User: What surface does this minibinder cover on its target, dihydroneopterin aldolase from Alphaproteobacteria?

Target: MAPDDGRNAYQPDGEAERIAVSARADTGTIDDLYVVRVRGLVVDFRIGVYAHEQGVTQRVRIDLTVEVTRPDGGFQEDHRRVYCYDRLTKGIRKLAGGGHIRLVETLADRVAELALVDPRARRAEVTVEKLDIMPDAEGVGVTVSRSRQT

Starting binder: PLPGLEAFRRSRRRLRAGGDPDLEVHAERVERILEEGNPAHQRVAAAVFDPERPFTFADYLRFVRELKEVRRA

The predicted pose of the binder on its target:
């Protein structure tokens, strides 16, 4: 018998469903989220730790997801109720104009910080790759994850 | 004959004579690729590298970009 509620007269599949619902209720936040995605954004950045990389732009590919709180009452076809990915991509391009960045990790962190400016954003996962540094790889870089502290 | 490799080797020798030594790690990689003899790669290298001057990091990035474009074709 399941110790969690003491009942033994479950519907035929009810215990598995009840356990799954209880597990989701305990972790709760995933069911209340949606995911915004930017995929394959290529931007020229001045990036890298080597002296020869100074003053030269490199193509950087950025992929990201942002977990965002669903608005109470739904989306309502109202753009003000949803995450603005245009503002995010504009911010990313502004970073590219902001001077040299040494580490791809730093760039990934800054993109994640931008993604989390909207207080409705809960978690961002950002992949940053240099596209033109290694001939035998499509890209070389990092993935970082940042969550909003509550 | 491998005209892209020849142009690159000349540019690389000038790099060793007075260019940025940190670029040498990229030079090793380019030379190995060009030694394979692929004609399309030779054409890319011949267009990108000037045998009369040391290659730059911008030259390297251009080579890698165009190389990948040719490989996709």
């Amino acid at each position: 018998m399941a110790p969690d509620d003491g009942r033994n007269a479950y519907q035929p599949d009810g215990e598995a469903e009840r356990i799954a619902v209880s597990a989701r209720a305990d972790t709760g936040t995933i069911d209340d989220l949606y995911v915004v995605r930017v995929r394959g954004l290529v931007v020229d950045f001045r990036i890298g730790v080597y002296a020869h990389e100074q003053g030269v732009t490199q193509r950087v590919r950025i992929d990201l997801t942002v977990e965002v709180t669903r608005p109470d009452g739904g989306f309502q076809e109202d753009h003000r109720r949803v995450y603005c990915y245009d503002r995010l991509t504009k911010g990313i391009r502004k970073l590219a104009g902001g001077g040299h960045i040494r580490l791809v990790e730093t760039l990934a962190d800054r993109v994640a910080e931008l993604a989390l400016v909207d207080p409705r954003a809960r978690r961002a996962e950002v992949t940053v790759e240099k596209l033109d540094i290694m001939p035998d790889a499509e890209g070389v870089g990092v993935t970082v994850s940042r969550s909003r502290q509550t | 004959p491998l005209p892209g490799l020849e142009a690159f080797r000349r540019s690389r020798r000038r790099l060793r004579a007075g260019g940025d030594p940190d670029l040498e790690v990229h030079a090793e990689r380019v030379e190995r690729i060009l030694e394979e003899g692929n004609p399309a790669h030779q054409r890319v290298a011949a267009a990108v590298f000037d045998p009369e001057r040391p290659f730059t990091f911008a030259d390297y990035l251009r080579f890698v970009r165009e190389l990948k474009e040719v490989r996709r074709a």

Reply: The binder's second and fourth helices cover two neighboring stretches of the target, Y50 to R59 and the loop from L131 to E138. All structures and binding effects here are computed, not measured.

User: The first step mutates the binder with R29→G and Y60→E. Can this variant out-bind the starting design?

Reply: No, it is predicted to fall far short. In helix 2, glycine gives up R29's contact with target P135. In helix 4, Y60 packs against target I133 and hydrogen-bonds to its backbone, whereas glutamate only grazes target D132. Either loss could be responsible.

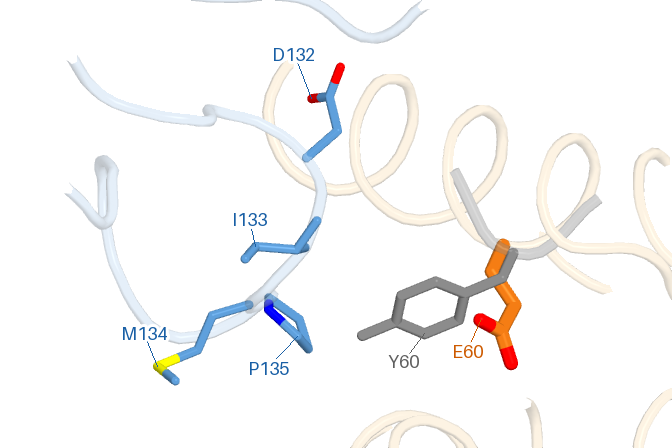
Y60→E beside target D132 to P135, with the old side chain gray, the new one orange and target residues blue. Throughout, dashed lines are the polar contacts of just the one model drawn; the text counts only contacts that most of the models share.

User: Is R29→Q with L67→R an upgrade?

Reply: No, it's a sideways move in predicted binding. Q29 still rests on target P135. Where L67 only brushes that proline, arginine bonds to its backbone and pairs with target D136. Binder R32 also pairs with D136, but binder R71 loses its bond to P135, perhaps offsetting the gains.

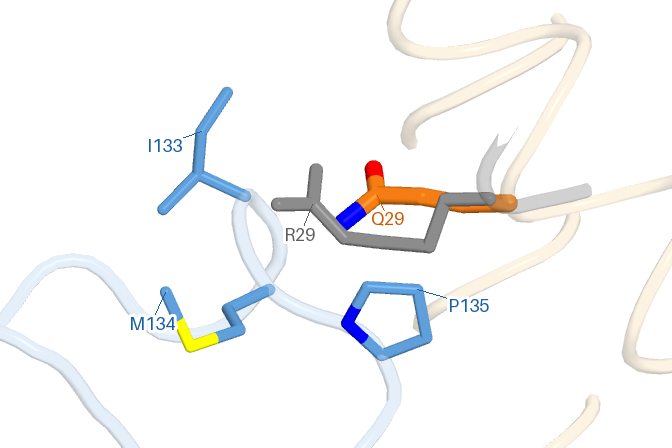
R29→Q near target I133, M134 and P135.

User: Compare L61→F with the current lead, still the starting design. Which binds more tightly?

Reply: The lead, by a wide computed margin. Phenylalanine keeps leucine's contacts with target Q58 and D132 and adds E53, V56 and I133. However, binder F57 loses target V56 and Q58, suggesting that the new ring crowds its neighbor.

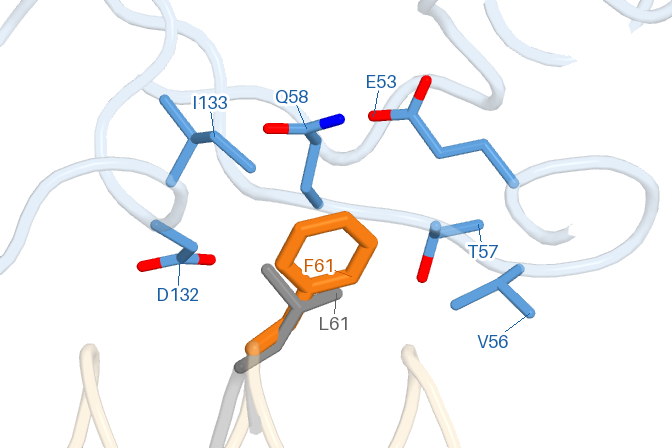
L61→F among target E53, V56, Q58, D132 and I133.

User: Can F57→R with R71→K beat the lead?

Reply: No, it ranks far lower, with no reliable binding pose predicted. In the lead, F57 nestles among target H52, E53, V56, Q58 and I133, while R71 holds target P135 and D136. A charged chain probably replaces that ring poorly, though neither mutation is isolated.

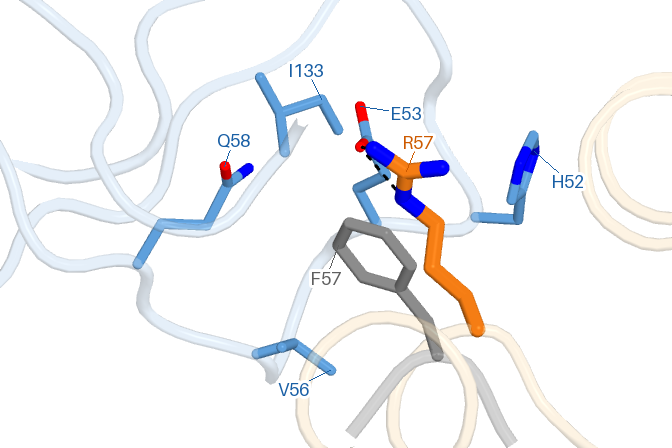
F57→R among target H52, E53, V56, Q58 and I133.

User: Is E6→R with V25→L an improvement?

Reply: No, predicted binding is about level. These positions, in helices 1 and 2, make no lasting target contact before or after, and contacts elsewhere are merely traded.

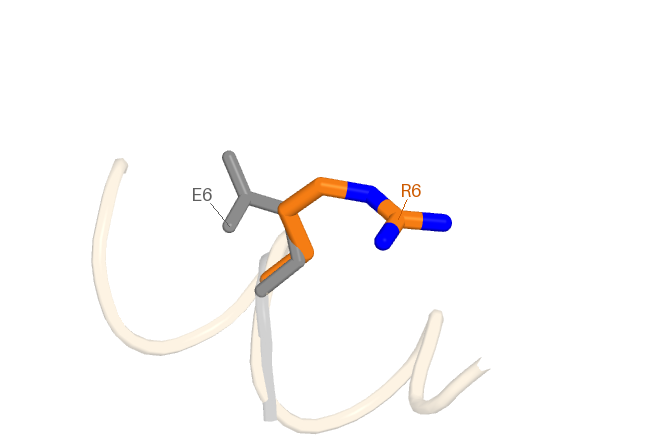
E6→R, with no target residue close enough to draw.

User: Which binds more tightly, the lead or a variant with Y60→R and R65→E?

Reply: The lead, by far, in the predictions. The variant finds no dependable pose. Y60's hold on target I133 is removed again, and R65, which lies against target R59 and D132, has its charge reversed. Their effects can't be separated.

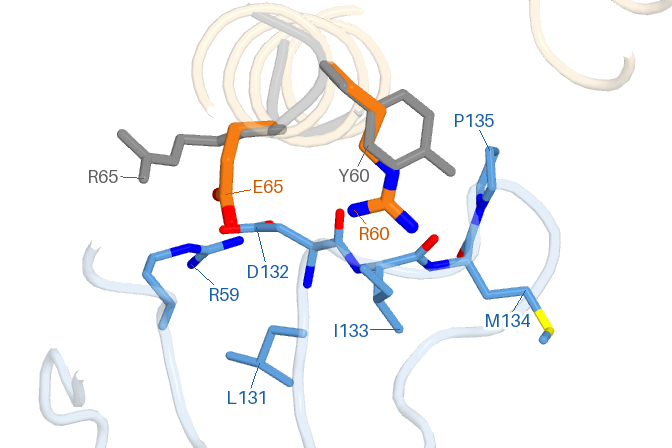
Y60→R and R65→E laid onto the earlier design's pose, near target R59 and L131 to P135.

User: Can H26→T out-bind the lead?

Reply: No, it's a predicted tie. Threonine drops histidine's hydrogen bond to target H52, while binder D20 picks up that residue's backbone. The original bond appears replaceable.

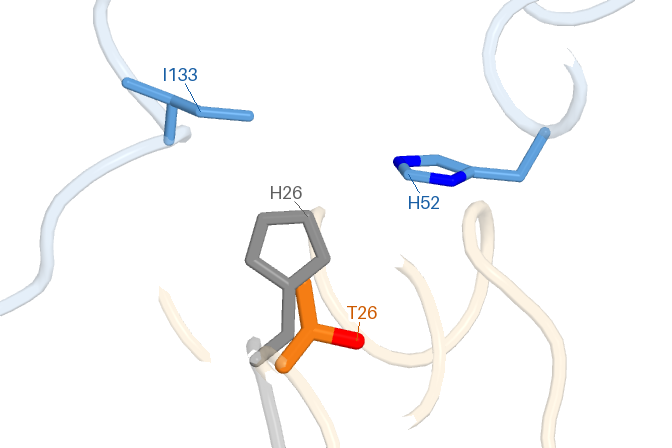
H26→T near target H52 and I133.

User: Is L61→R with L67→F an upgrade?

Reply: No, it's a large predicted downgrade, without a convincing pose. L61 packs against target Q58 and D132, whereas L67 only skims target P135. That makes the arginine the likelier cause, though this is an inference.

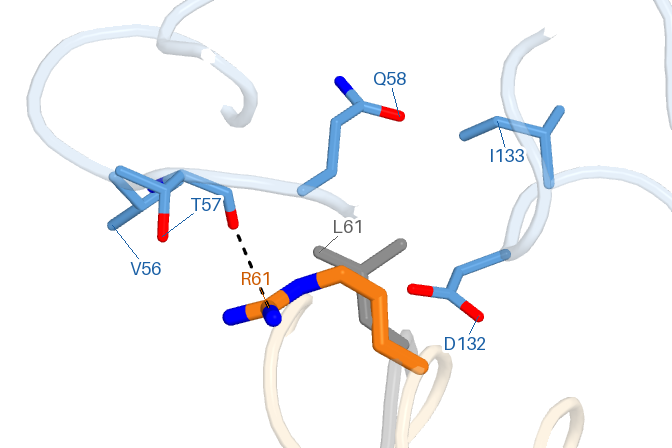
L61→R near target V56, Q58, D132 and I133.

User: How does E69→A compare with the lead?

Reply: They look equivalent in computed binding. Although this position is on helix 4, neither side chain steadily touches the target.

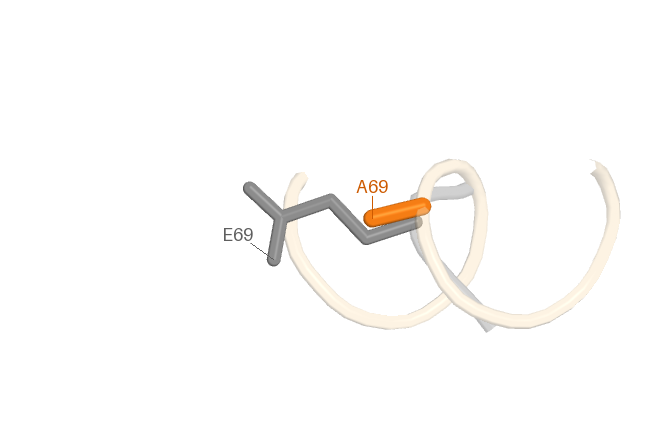
E69→A, with no target residue within drawing range.

User: Can F8→L with R53→Q beat the lead?

Reply: Yes, it is predicted to bind better, and both mutations carry forward. Neither binder position, in helix 1 and a loop respectively, engages the target before or after. Binder D22 now packs against target Y50, and binder H26 against target H52. The contacts don't explain how these mutations help, or which matters.

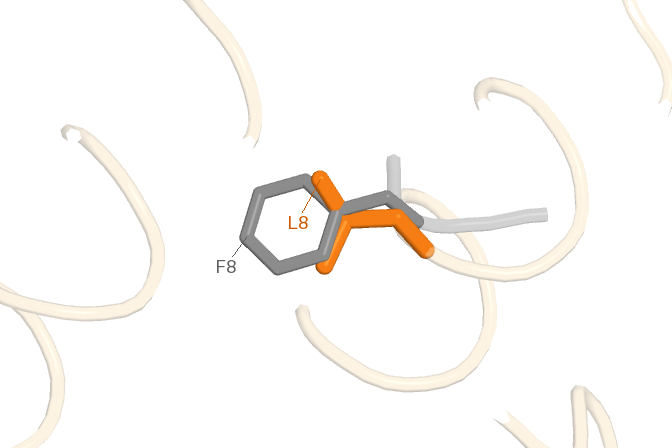
F8→L, with no target residue near enough to show.

User: Is R65→L an upgrade over this new lead?

Reply: No, it's a predicted downgrade. Leucine keeps contact with target R59 and removes a positive charge beside it, but loses arginine's packing and salt bridge with target D132. That pairing seems to outweigh the repulsion.

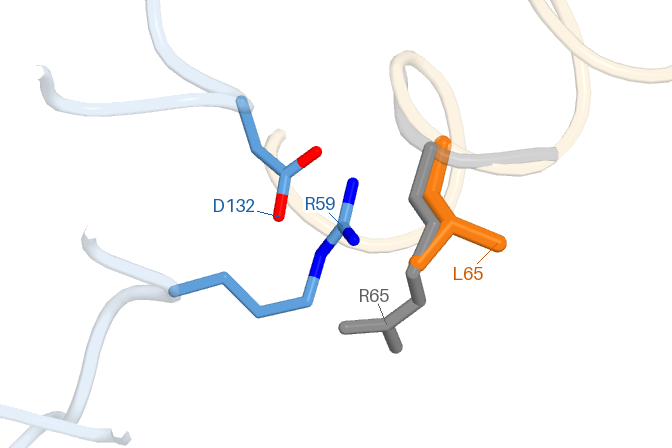
R65→L beside target R59 and D132.

User: Which binds more tightly, the lead or R29→F with F57→S?

Reply: The lead is expected to, by a long way, and the variant has no trustworthy pose. Serine is probably too small to fill F57's place between target H52 and I133, although replacing R29 over target P135 may contribute.

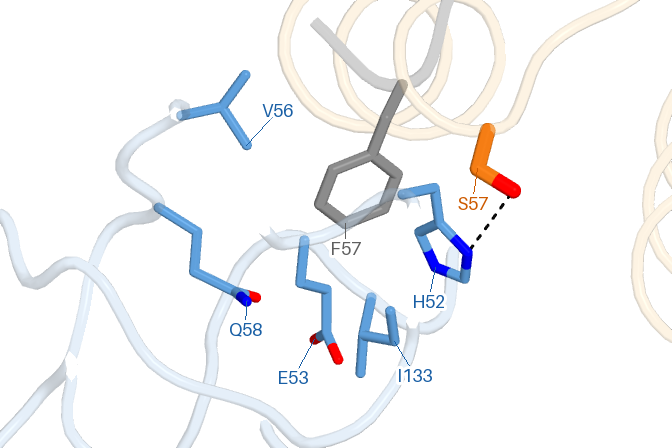
F57→S among target H52, E53, V56, Q58 and I133.

User: Can H26→L out-bind the lead?

Reply: Yes, it can in the predictions, and it becomes the current lead. Leucine gives up histidine's hydrogen bond to target H52 and its contact with I133, but still packs against H52. Binder R29 gains a bond to the backbone of target I133. A nonpolar side chain may suit the face of the H52 ring, with more reach than threonine.

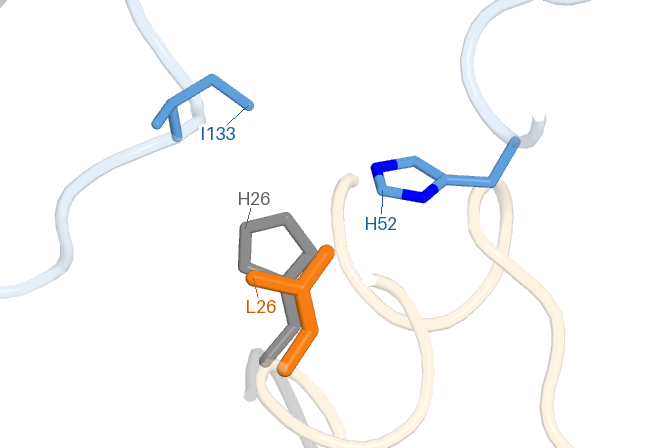
H26→L beside target H52 and I133.

User: Is D22→F a further gain?

Reply: No, it's a steep drop in predicted binding. In helix 2, aspartate rests against target Y50. Phenylalanine instead lies on target H52, and binder L26 loses its contact there, so the ring seems to compete for an occupied spot.

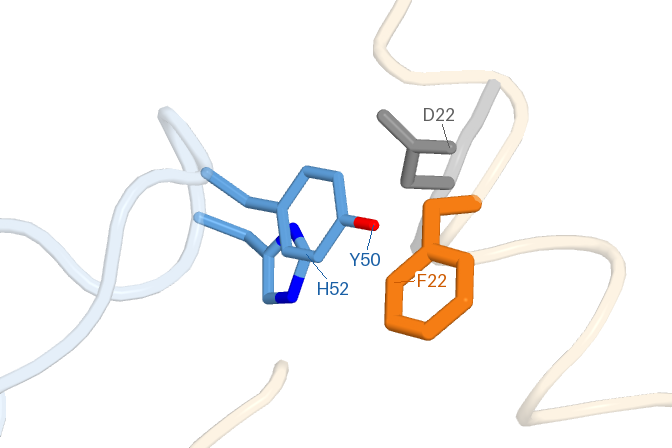
D22→F near target Y50 and H52.

User: Compare L23→E plus R65→E with the lead. Which binds better?

Reply: The lead, by a large predicted margin. E23 touches target H52 as leucine does, but puts a charge there. E65 forms a salt bridge with target R59 yet sits near the like-charged D132, and the pose shifts. Either mutation could outweigh the new bridge.

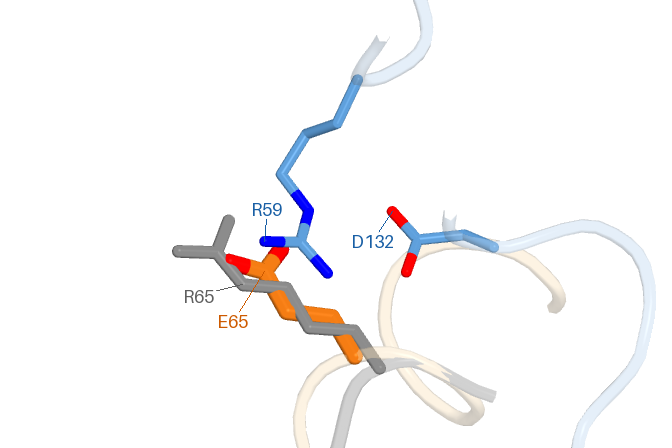
R65→E beside target R59 and D132.

User: Can L61→Y with K68→M beat the lead?

Reply: No, it falls far short computationally and has no credible pose. In the lead, K68 hydrogen-bonds to the backbone of target L131, M134 and A137, which methionine's side chain cannot do. Tyrosine also puts a ring where phenylalanine fares badly, so both are suspects.

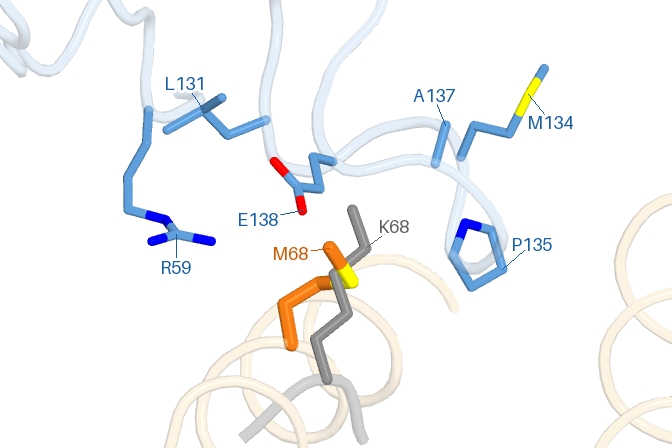
K68→M near target L131, M134, P135 and A137.

User: Is L61→V an upgrade?

Reply: No, predicted binding weakens. The shorter valine keeps target D132 but loses Q58, and new salt bridges from binder R65 don't make up the difference. Leucine seems to span this space without crowding it.

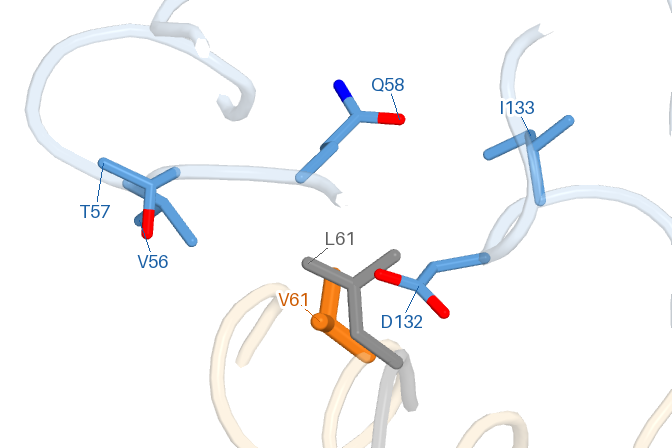
L61→V near target Q58, D132 and I133.

User: Which binds more tightly, L26→Q or the lead?

Reply: The lead is predicted to. Glutamine loses leucine's packing against target H52 and makes no stable contact in return, consistent with a preference for nonpolar packing here.

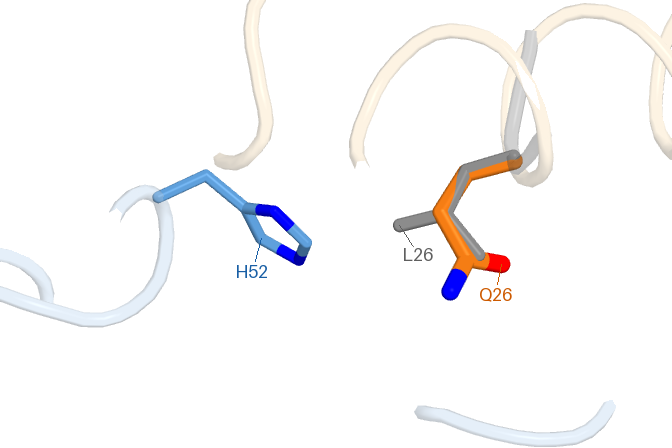
L26→Q near target H52.

User: Which design is best overall?

Reply: The one carrying F8→L, H26→L and R53→Q. It has a confidently modelled interface and is predicted to bind far better than the start.

Final binder: PLPGLEALRRSRRRLRAGGDPDLEVLAERVERILEEGNPAHQRVAAAVFDPEQPFTFADYLRFVRELKEVRRA

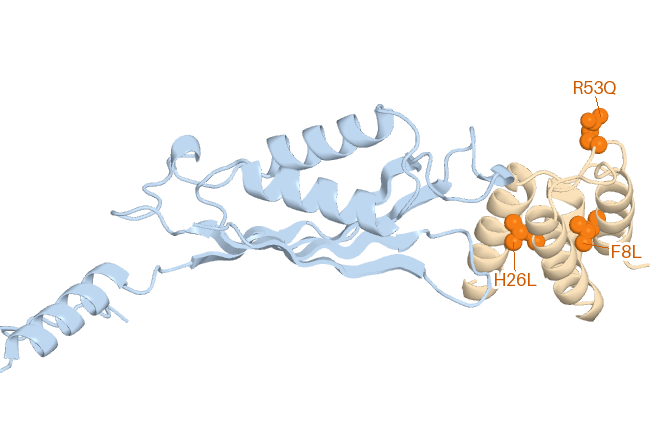
The whole final complex, with the target pale blue, the binder pale orange and side chains that differ from the start as orange spheres.

User: What does this target want from a binder?

Reply: The predictions favor nonpolar packing around target H52 and I133: binder L23 and L26 against the histidine, an aromatic F57 touching both, and Y60 against I133. Beside them, position 61 does best with medium-sized leucine, and position 22 prefers aspartate to a bulky ring.

Along the target's L131 to E138 loop, they favor binder I33 and V64 against P135, plus long, positive side chains. Binder R29 and K68 bond to the loop's backbone, R65 lies against target D132, and R71 and R72 pair with target D136 and E138. Support for binder positions 23, 57, 60, 68 and 71 comes only from contacts and paired mutations, and position 29 appears to tolerate glutamine.

The predictions argue against rings at binder positions 22 and 61, a shorter side chain at 61, glutamine at 26 and removing the positive charge at 65, even when a mutation adds contacts.